A binder at this site on NADH dehydrogenase from Thermotogae faced a mixed chemical problem. Greasy helical side chains sat beside hydroxyls, a histidine and loop backbone, and polar groups like these are costly to bury without hydrogen-bond partners. All the structures and outcomes here came from computer prediction, and none was measured at the bench.

Target sequence: MSKVKVEICVGTTCHIMGSYALVDTLESLPSWIKEKIDYKLSPCFDVCHGHMKPPIVKVEGQYYENMTPDDLKRVIMEILERGDKI

Starting minibinder, the first baseline: SLRVKVKLKKYIITLLAFKEKDKLKVYWYHRDKSGREALPDLIYEGSSKKALKSLDRHIKNLYKNAKSKISKKEGLKLRRVLIKELKKYIKELQ

Computed backbone of the complex, before any changes:
């Protein structure tokens, strides 16, 4: 499977800190980009009570902290570019 | 089992606690007023002896990480209600 795998944390703290805005961001992407993304919602990754600040997103197995809509778009586009999927 | 809802200005936080076999399991989740829910977080699993300490730690972490969204007054309400109700439930299990 060549799709970019995205897991958005919607545990209690991440939800309060705006993780559903990240979901909305993914859903607002052009269809030709969305078809290259496979995302799901995830409970807490247990990285939040250490060094990482919510909201947390996991993209292709790597954790990203303090995510904004713009950060998420940037990370996804960089991965798609690197993989020649765009 | 225990189910406690705490209403804040923009959020509803629900604590769930129940005994499964010999273990107390404690979860919480919230939803905003639009009705979109968080997935449940596991707060504690084990003997009832340490459950209150774990809940208190999770409440402190929630406020620390979400103080831009939850006022101090709301954080104190959450702590007061949830600790009181979990303590009561644990006592009833004995």
């Amino acid at each position: 499977m060549s799709k970019v795998k995205v897991e958005i944390c919607v545990g209690t703290t991440c939800h309060i800190m705006g993780s559903y805005a990240l979901v909305d961001t993914l859903e607002s992407l052009p269809s030709w980009i969305k078809e290259k993304i496979d995302y799901k919602l995830s409970p807490c990754f247990d990285v939040c009570h250490g060094h990482m600040k919510p909201p947390i997103v996991k993209v292709e197995g790597q954790y990203y902290e303090n995510m904004t809509p713009d950060d998420l778009k940037r990370v996804i586009m960089e991965i798609l570019e690197r993989g020649d999927k765009i | 089992s225990l189910r406690v809802k705490v209403k804040l200005k923009k959020y509803i936080i629900t604590l769930l606690a129940f005994k499964e076999k010999d273990k107390l399991k404690v979860y919480w989740y919230h939803r905003d007023k639009s009705g979109r829910e968080a997935l449940p977080d596991l707060i504690y699993e084990g003997s009832s002896k340490k459950a209150l300490k774990s809940l208190d730690r999770h409440i402190k972490n929630l406020y620390k990480n979400a103080k831009s969204k939850i006022s101090k007054k709301e954080g104190l309400k959450l702590r007061r209600v949830l600790i009181k109700e979990l303590k009561k439930y644990i006592k009833e299990l004995q």

Round 1 tried R36->A in a binder loop. The arginine lay against target Y20, formed a salt bridge with D24 and hydrogen-bonded through its backbone to H15. The variant was predicted to bind worse and could not be placed reliably. Alanine keeps the backbone, so the missing reach and charge were the likely cost.

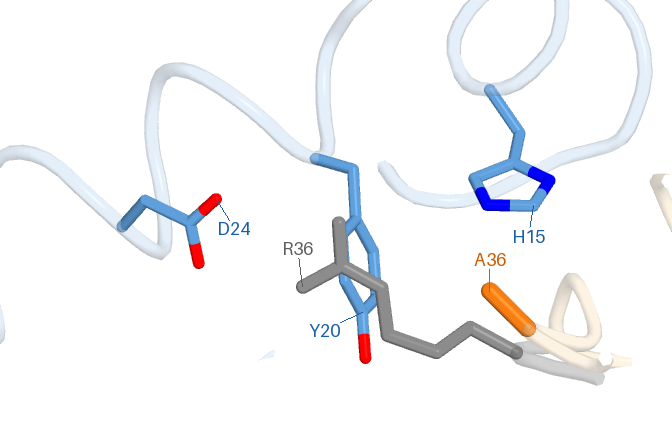
R36->A beside target H15, Y20 and D24, with the old side chain gray, the new one orange and target residues blue. Throughout, dashed lines are the polar contacts of just the one model drawn; a bond that most other predictions lack is treated as absent in the text.

Round 2 made L62->K in the binder's helix, where leucine rested on target T13. Predicted binding weakened, and the binding mode became uncertain. Lysine may have put a charge where it could not stay well hydrated.

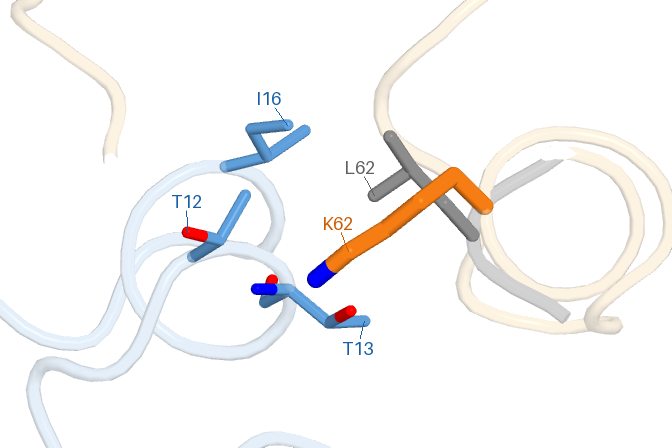
L62->K, overlaid on the earlier pose, with target T12, T13 and I16.

In round 3, Y29->E changed a residue on the binder's third strand that only grazed target T12. Binding was predicted to be about the same, and the mutation was not kept. Glutamate also just brushed T12, suggesting that this side chain contributed little.

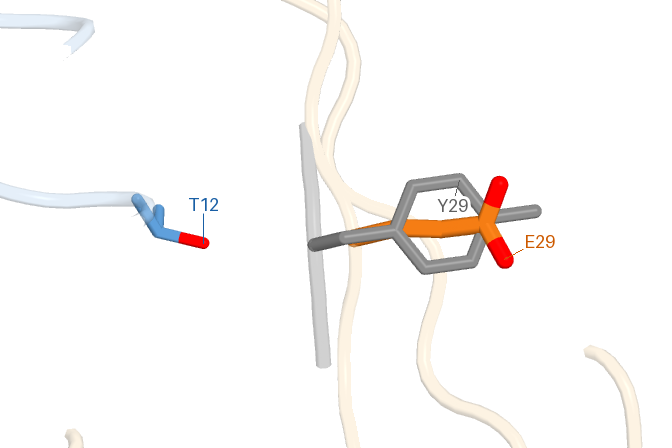
Y29->E near target T12.

Round 4 tested A38->F, at a binder loop alanine tucked against target G11 and H15. This design was predicted to bind worse, with no dependable arrangement of the complex. Glycine allows a close approach, which probably left too little room for a phenyl ring.

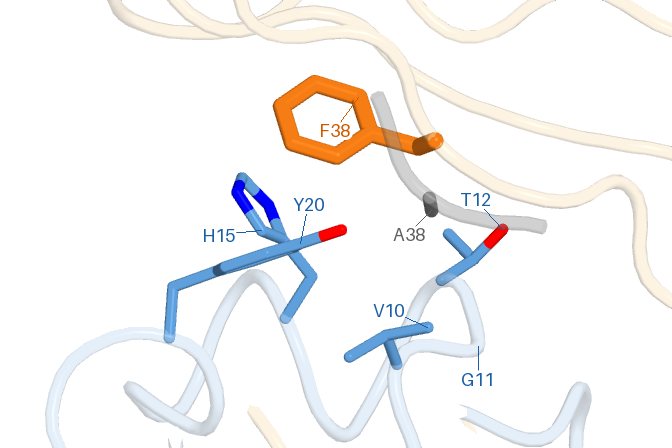
A38->F with target V10, G11, T12, H15 and Y20.

Round 5 introduced H30->V on the third strand. The histidine touched target T12, H15 and I16, hydrogen-bonding to H15 and the T12 backbone. Modelled binding fell, and no trustworthy placement emerged. Valine's side chain cannot form either hydrogen bond, which may have left those target groups unsatisfied.

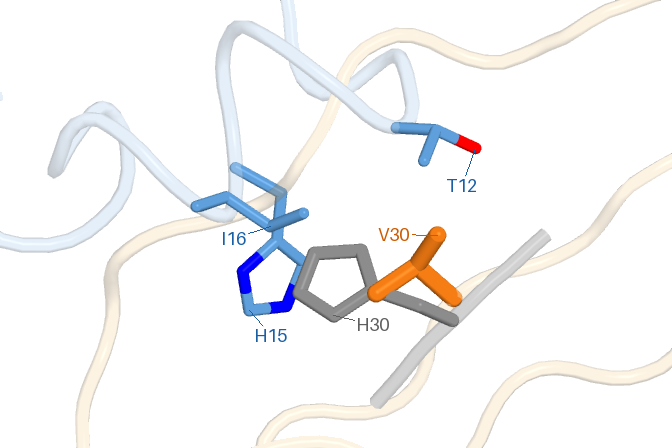
H30->V, overlaid on the earlier pose, with target T12, H15 and I16.

Round 6 used R36->N on the arginine that spanned target H15, Y20 and D24. The prediction was for worse binding, without a clear docking position. Polarity alone seemed insufficient, since asparagine is short and neutral and cannot replace a salt bridge.

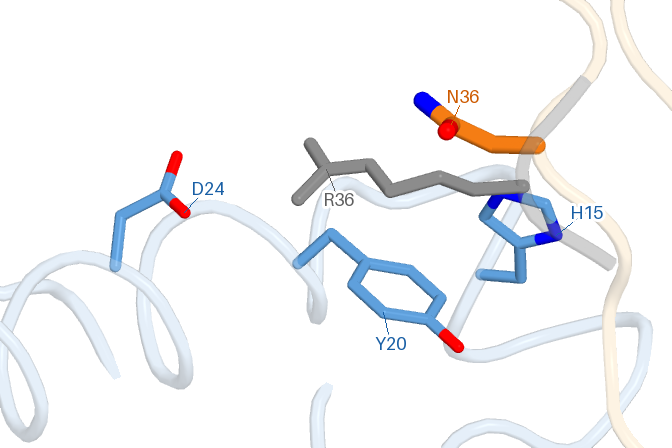
R36->N beside target H15, Y20 and D24.

Round 7 made D41->F on the binder's fourth strand. The aspartate sat against target G11 and hydrogen-bonded to both the backbone and side chain of T12. The mutant was expected to bind worse, and its position was unresolved. Phenylalanine presumably crowded a polar spot while offering no acceptor for those bonds.

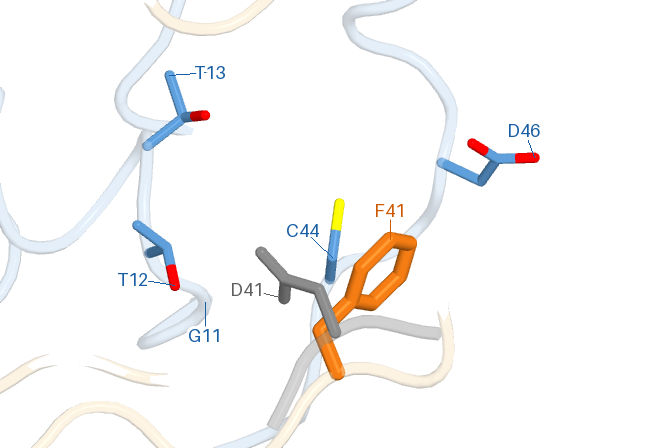
D41->F with target G11, T12, T13, C44 and D46.

Round 8 tried S68->F, at a binder loop serine in marginal contact with target M17. Computed binding was worse, leaving the starting design as the baseline. Phenylalanine can pair well with methionine, but there was no reliable complex to show what happened here. Crowding or a changed loop shape were both possible.

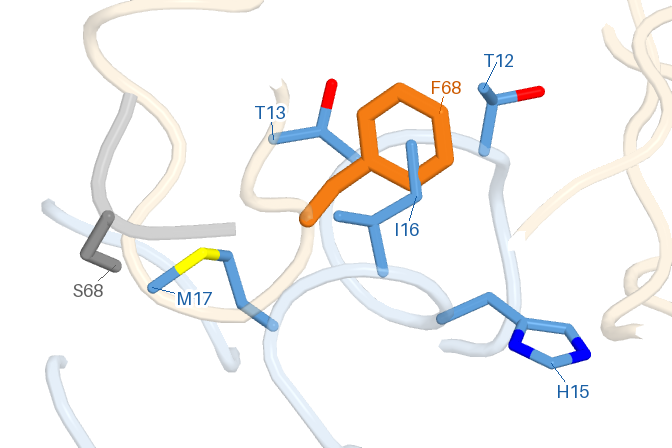
S68->F, overlaid on the earlier pose, with target T12, T13, H15, I16 and M17.

In round 9, E37->P replaced a binder loop glutamate whose backbone hydrogen-bonded to target Y20. The variant was predicted to bind better and became the baseline. Proline kept the same bond, so the contacts did not explain the gain. Its ring restricts backbone rotation and may have held the loop in a shape suited to the site.

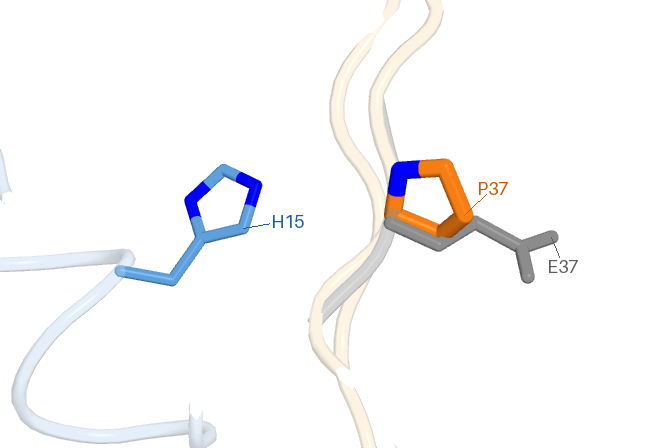
E37->P near target H15.

Round 10 followed with P37->L, exchanging the proline that now made the backbone bond to target Y20. Predicted binding dropped sharply, and the binder had no well-defined placement. Both leucine and glutamate allow more backbone freedom, which fitted the idea that proline helped through stiffness.

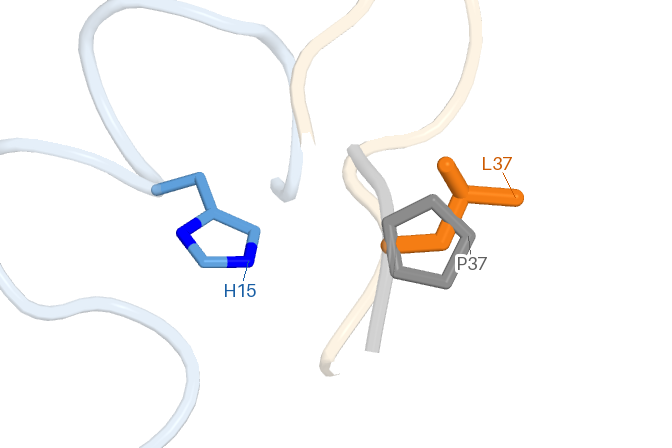
P37->L near target H15.

Round 11 tested R36->I, with the baseline arginine still engaging target H15, Y20 and D24. The design was predicted to bind far worse and gave no credible docked structure. Isoleucine offers a greasy surface but nothing for an aspartate. Alanine, asparagine and isoleucine together pointed to a need for length and positive charge, though they did not separate the two.

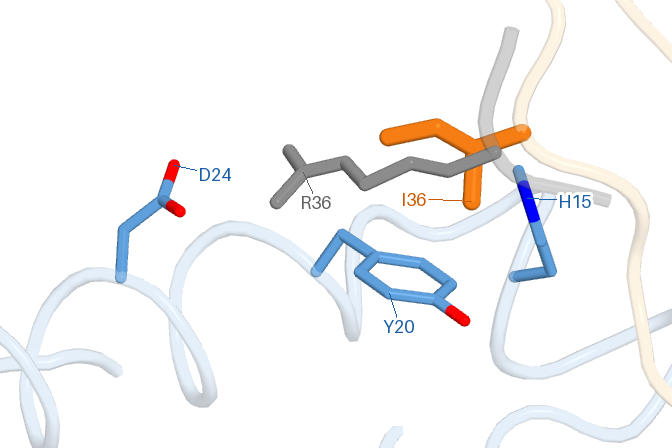
R36->I beside target H15, Y20 and D24.

Round 12 made H30->S. In this baseline the histidine lay against target T12, H15 and I16 and hydrogen-bonded to H15. Predicted binding improved, and S30 was carried forward alongside P37. Serine retained the H15 bond and the I16 contact with much less bulk. Given the valine result, albeit on an earlier baseline, hydrogen bonding seemed to matter more here than filling space.

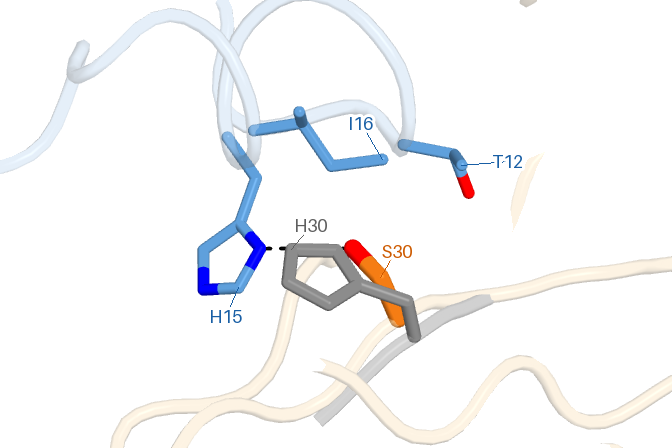
H30->S with target T12, H15 and I16.

Round 13 tried Y11->F, removing the hydroxyl from a binder loop tyrosine that leaned on target I16. Modelled binding was essentially unchanged, so tyrosine stayed. Phenylalanine touched target H15 as well as I16, and binder L62 also reached I16. The ring apparently did the useful work, and the added contacts brought no clear benefit.

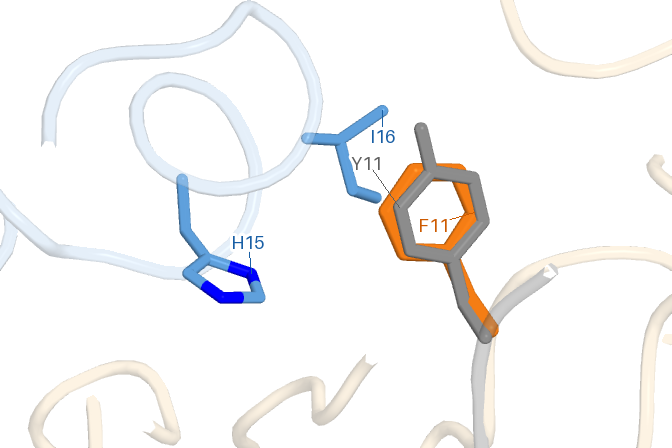
Y11->F beside target H15 and I16.

In round 14, W28->M replaced a third-strand tryptophan that covered target T12. Much worse binding was predicted. Methionine made a backbone hydrogen bond to T12 but did not reproduce the packing. Binder D41 also lost its packing against target G11 and C44 and its bond to the C44 backbone, while binder Y11 gained a bond to the target I16 backbone. The broad, rigid indole may have both covered T12 and helped seat the neighboring polar contacts.

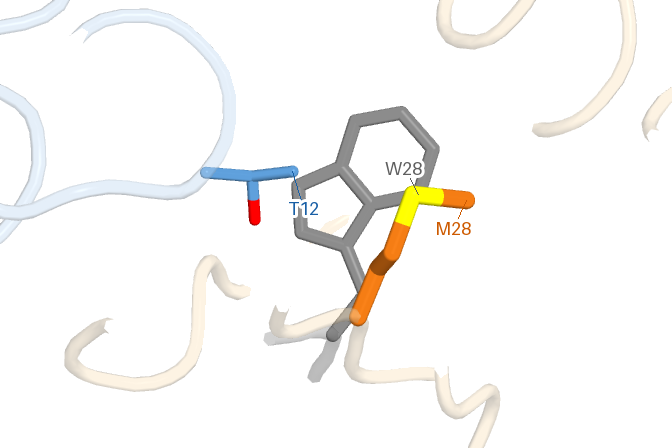
W28->M beside target T12.

Round 15 tested A38->S, adding a hydroxyl to the alanine nestled against target G11 and H15. This variant was predicted to bind better, and S38 joined P37 and S30 in the baseline. Serine touched the same residues and showed no hydrogen bond of its own to the target. Elsewhere, binder W28 gained a hydrogen bond to target T12, and binder L62 lost contact with target T12 and T13. A residue still small enough to fit, as phenylalanine apparently was not, may have subtly reseated the binder.

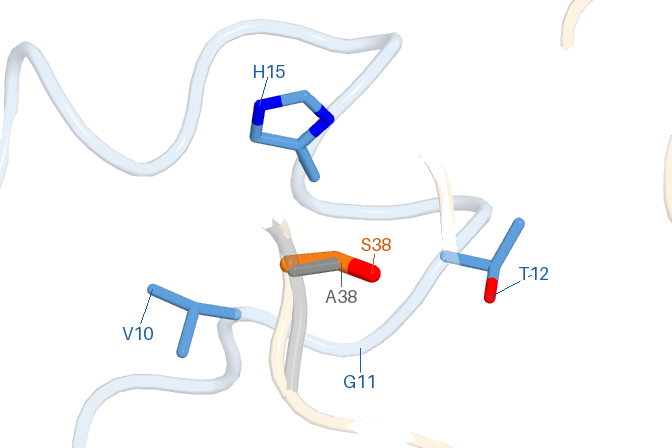
A38->S with target V10, G11, T12 and H15.

Round 16 made I13->W on the binder's second strand, where isoleucine only skimmed target T12 and I16. The computed result was far worse binding. Tryptophan did pack against both, and binder D41 and L62 gained packing against target T12 and T13, respectively. However, binder S30 lost its bond to the target T12 backbone and its I16 contact, and D41 lost its bond to the target C44 backbone. The added bulk probably displaced polar contacts worth more than the new packing.

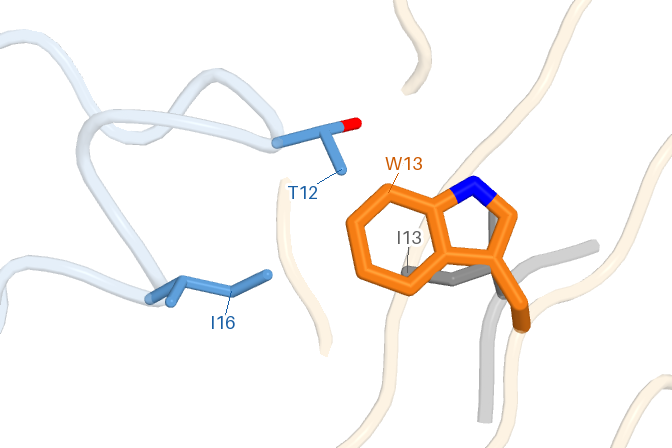
I13->W beside target T12 and I16.

Round 17 tried D41->N. By then the aspartate lay against target G11 and C44 and hydrogen-bonded to the T12 side chain and the backbones of T12 and C44. Predicted binding fell steeply. Asparagine kept only the G11 contact and the T12 backbone bond. Binder W28 and S30 each lost a bond to target T12, although binder L62 regained target T13. An amide is close to a carboxylate in size, but it removes the charge and swaps an acceptor for a donor, which likely unsettled the network.

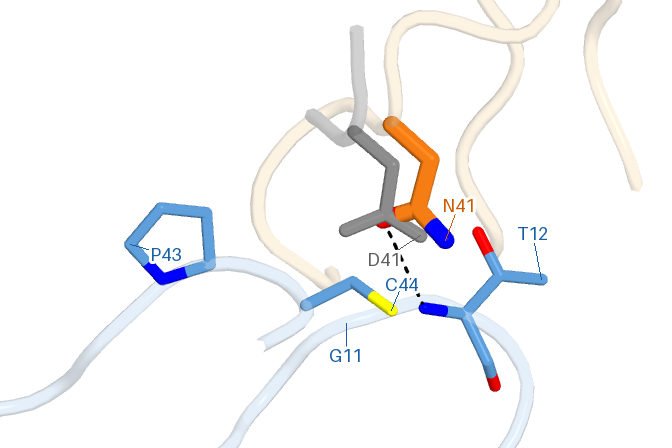
D41->N with target G11, T12, P43 and C44.

Round 18 used D41->E, lengthening the same aspartate at target G11, T12 and C44 by one methylene. It too was predicted to bind far worse. Glutamate preserved the packing and the T12 bonds but missed the C44 backbone. Binder W28 lost its backbone bond to target T12, and binder S30 lost its T12 backbone bond and I16 contact. Binder Y11 gained a bond to the target I16 backbone, and binder L62 met target T12 and T13. Keeping the charge was evidently not enough, and aspartate's short reach appeared to matter as well.

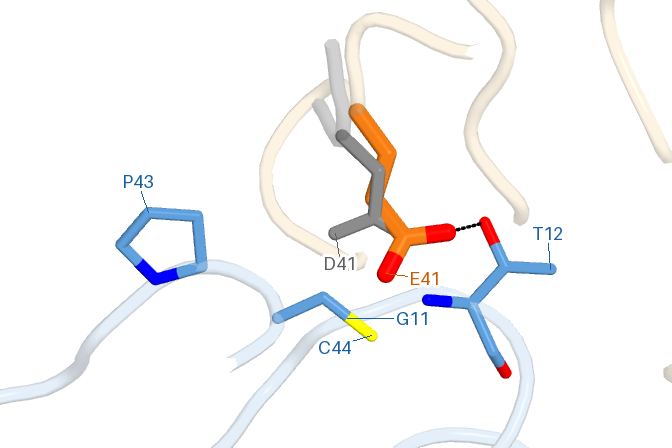
D41->E with target G11, T12, P43 and C44.

Round 19 made I70->Q, at a binder loop isoleucine resting on target I16. The mutant was expected to bind much worse, and its orientation on the target was uncertain. A polar amide was probably a poor substitute within the nonpolar cover around I16.

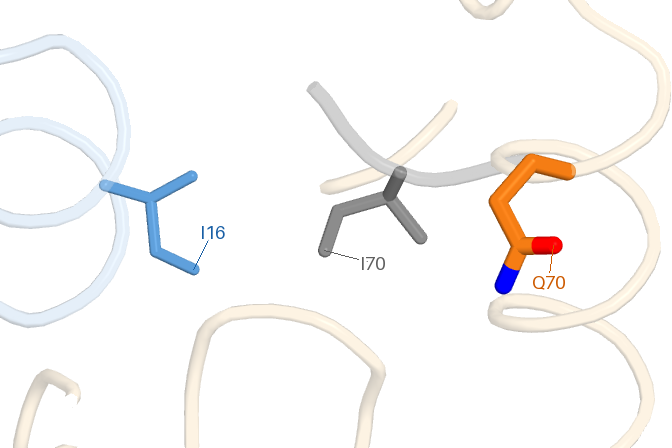
I70->Q, overlaid on the earlier pose, with target I16.

The best design was the baseline from round 15, carrying E37->P, H30->S and A38->S. It was predicted to bind far better than the start, with a confidently modelled interface.

Final sequence: SLRVKVKLKKYIITLLAFKEKDKLKVYWYSRDKSGRPSLPDLIYEGSSKKALKSLDRHIKNLYKNAKSKISKKEGLKLRRVLIKELKKYIKELQ

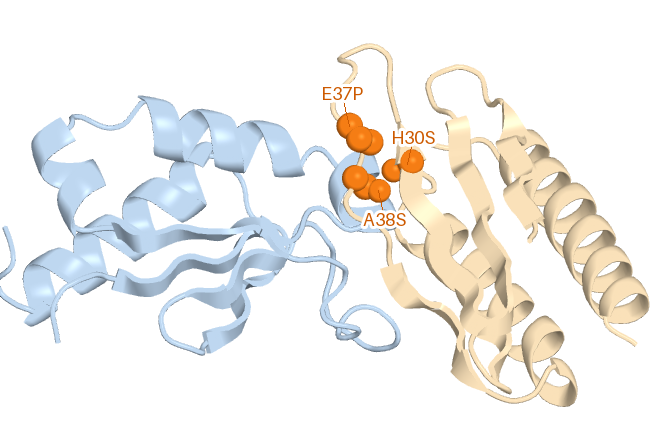
The final complex, with the target pale blue, the binder pale orange and the side chains from H30->S, E37->P and A38->S as orange spheres.

The predictions favored a closely fitted polar network around target T12. That meant aspartate at binder position 41, which also reached the target C44 backbone, tryptophan at 28, and a small hydrogen-bonding residue at 30 to link target T12 and H15. In the binder loop, they favored arginine at 36 for target Y20 and D24, proline at 37, and a small residue, preferably serine, at 38. Binder L39 paired with the target V10 backbone, and binder N61 and N65 bonded to target H49 and the C48 backbone, but these positions went untested.

Around target I16, the preference was for nonpolar surface from the binder: an aromatic ring at 11, leucine at 62 and isoleucine at 70. The predictions argued against large aromatics at binder positions 13, 38, 41 and 68, against lysine at 62 or glutamine at 70, and against assuming that a close chemical relative could stand in for binder D41.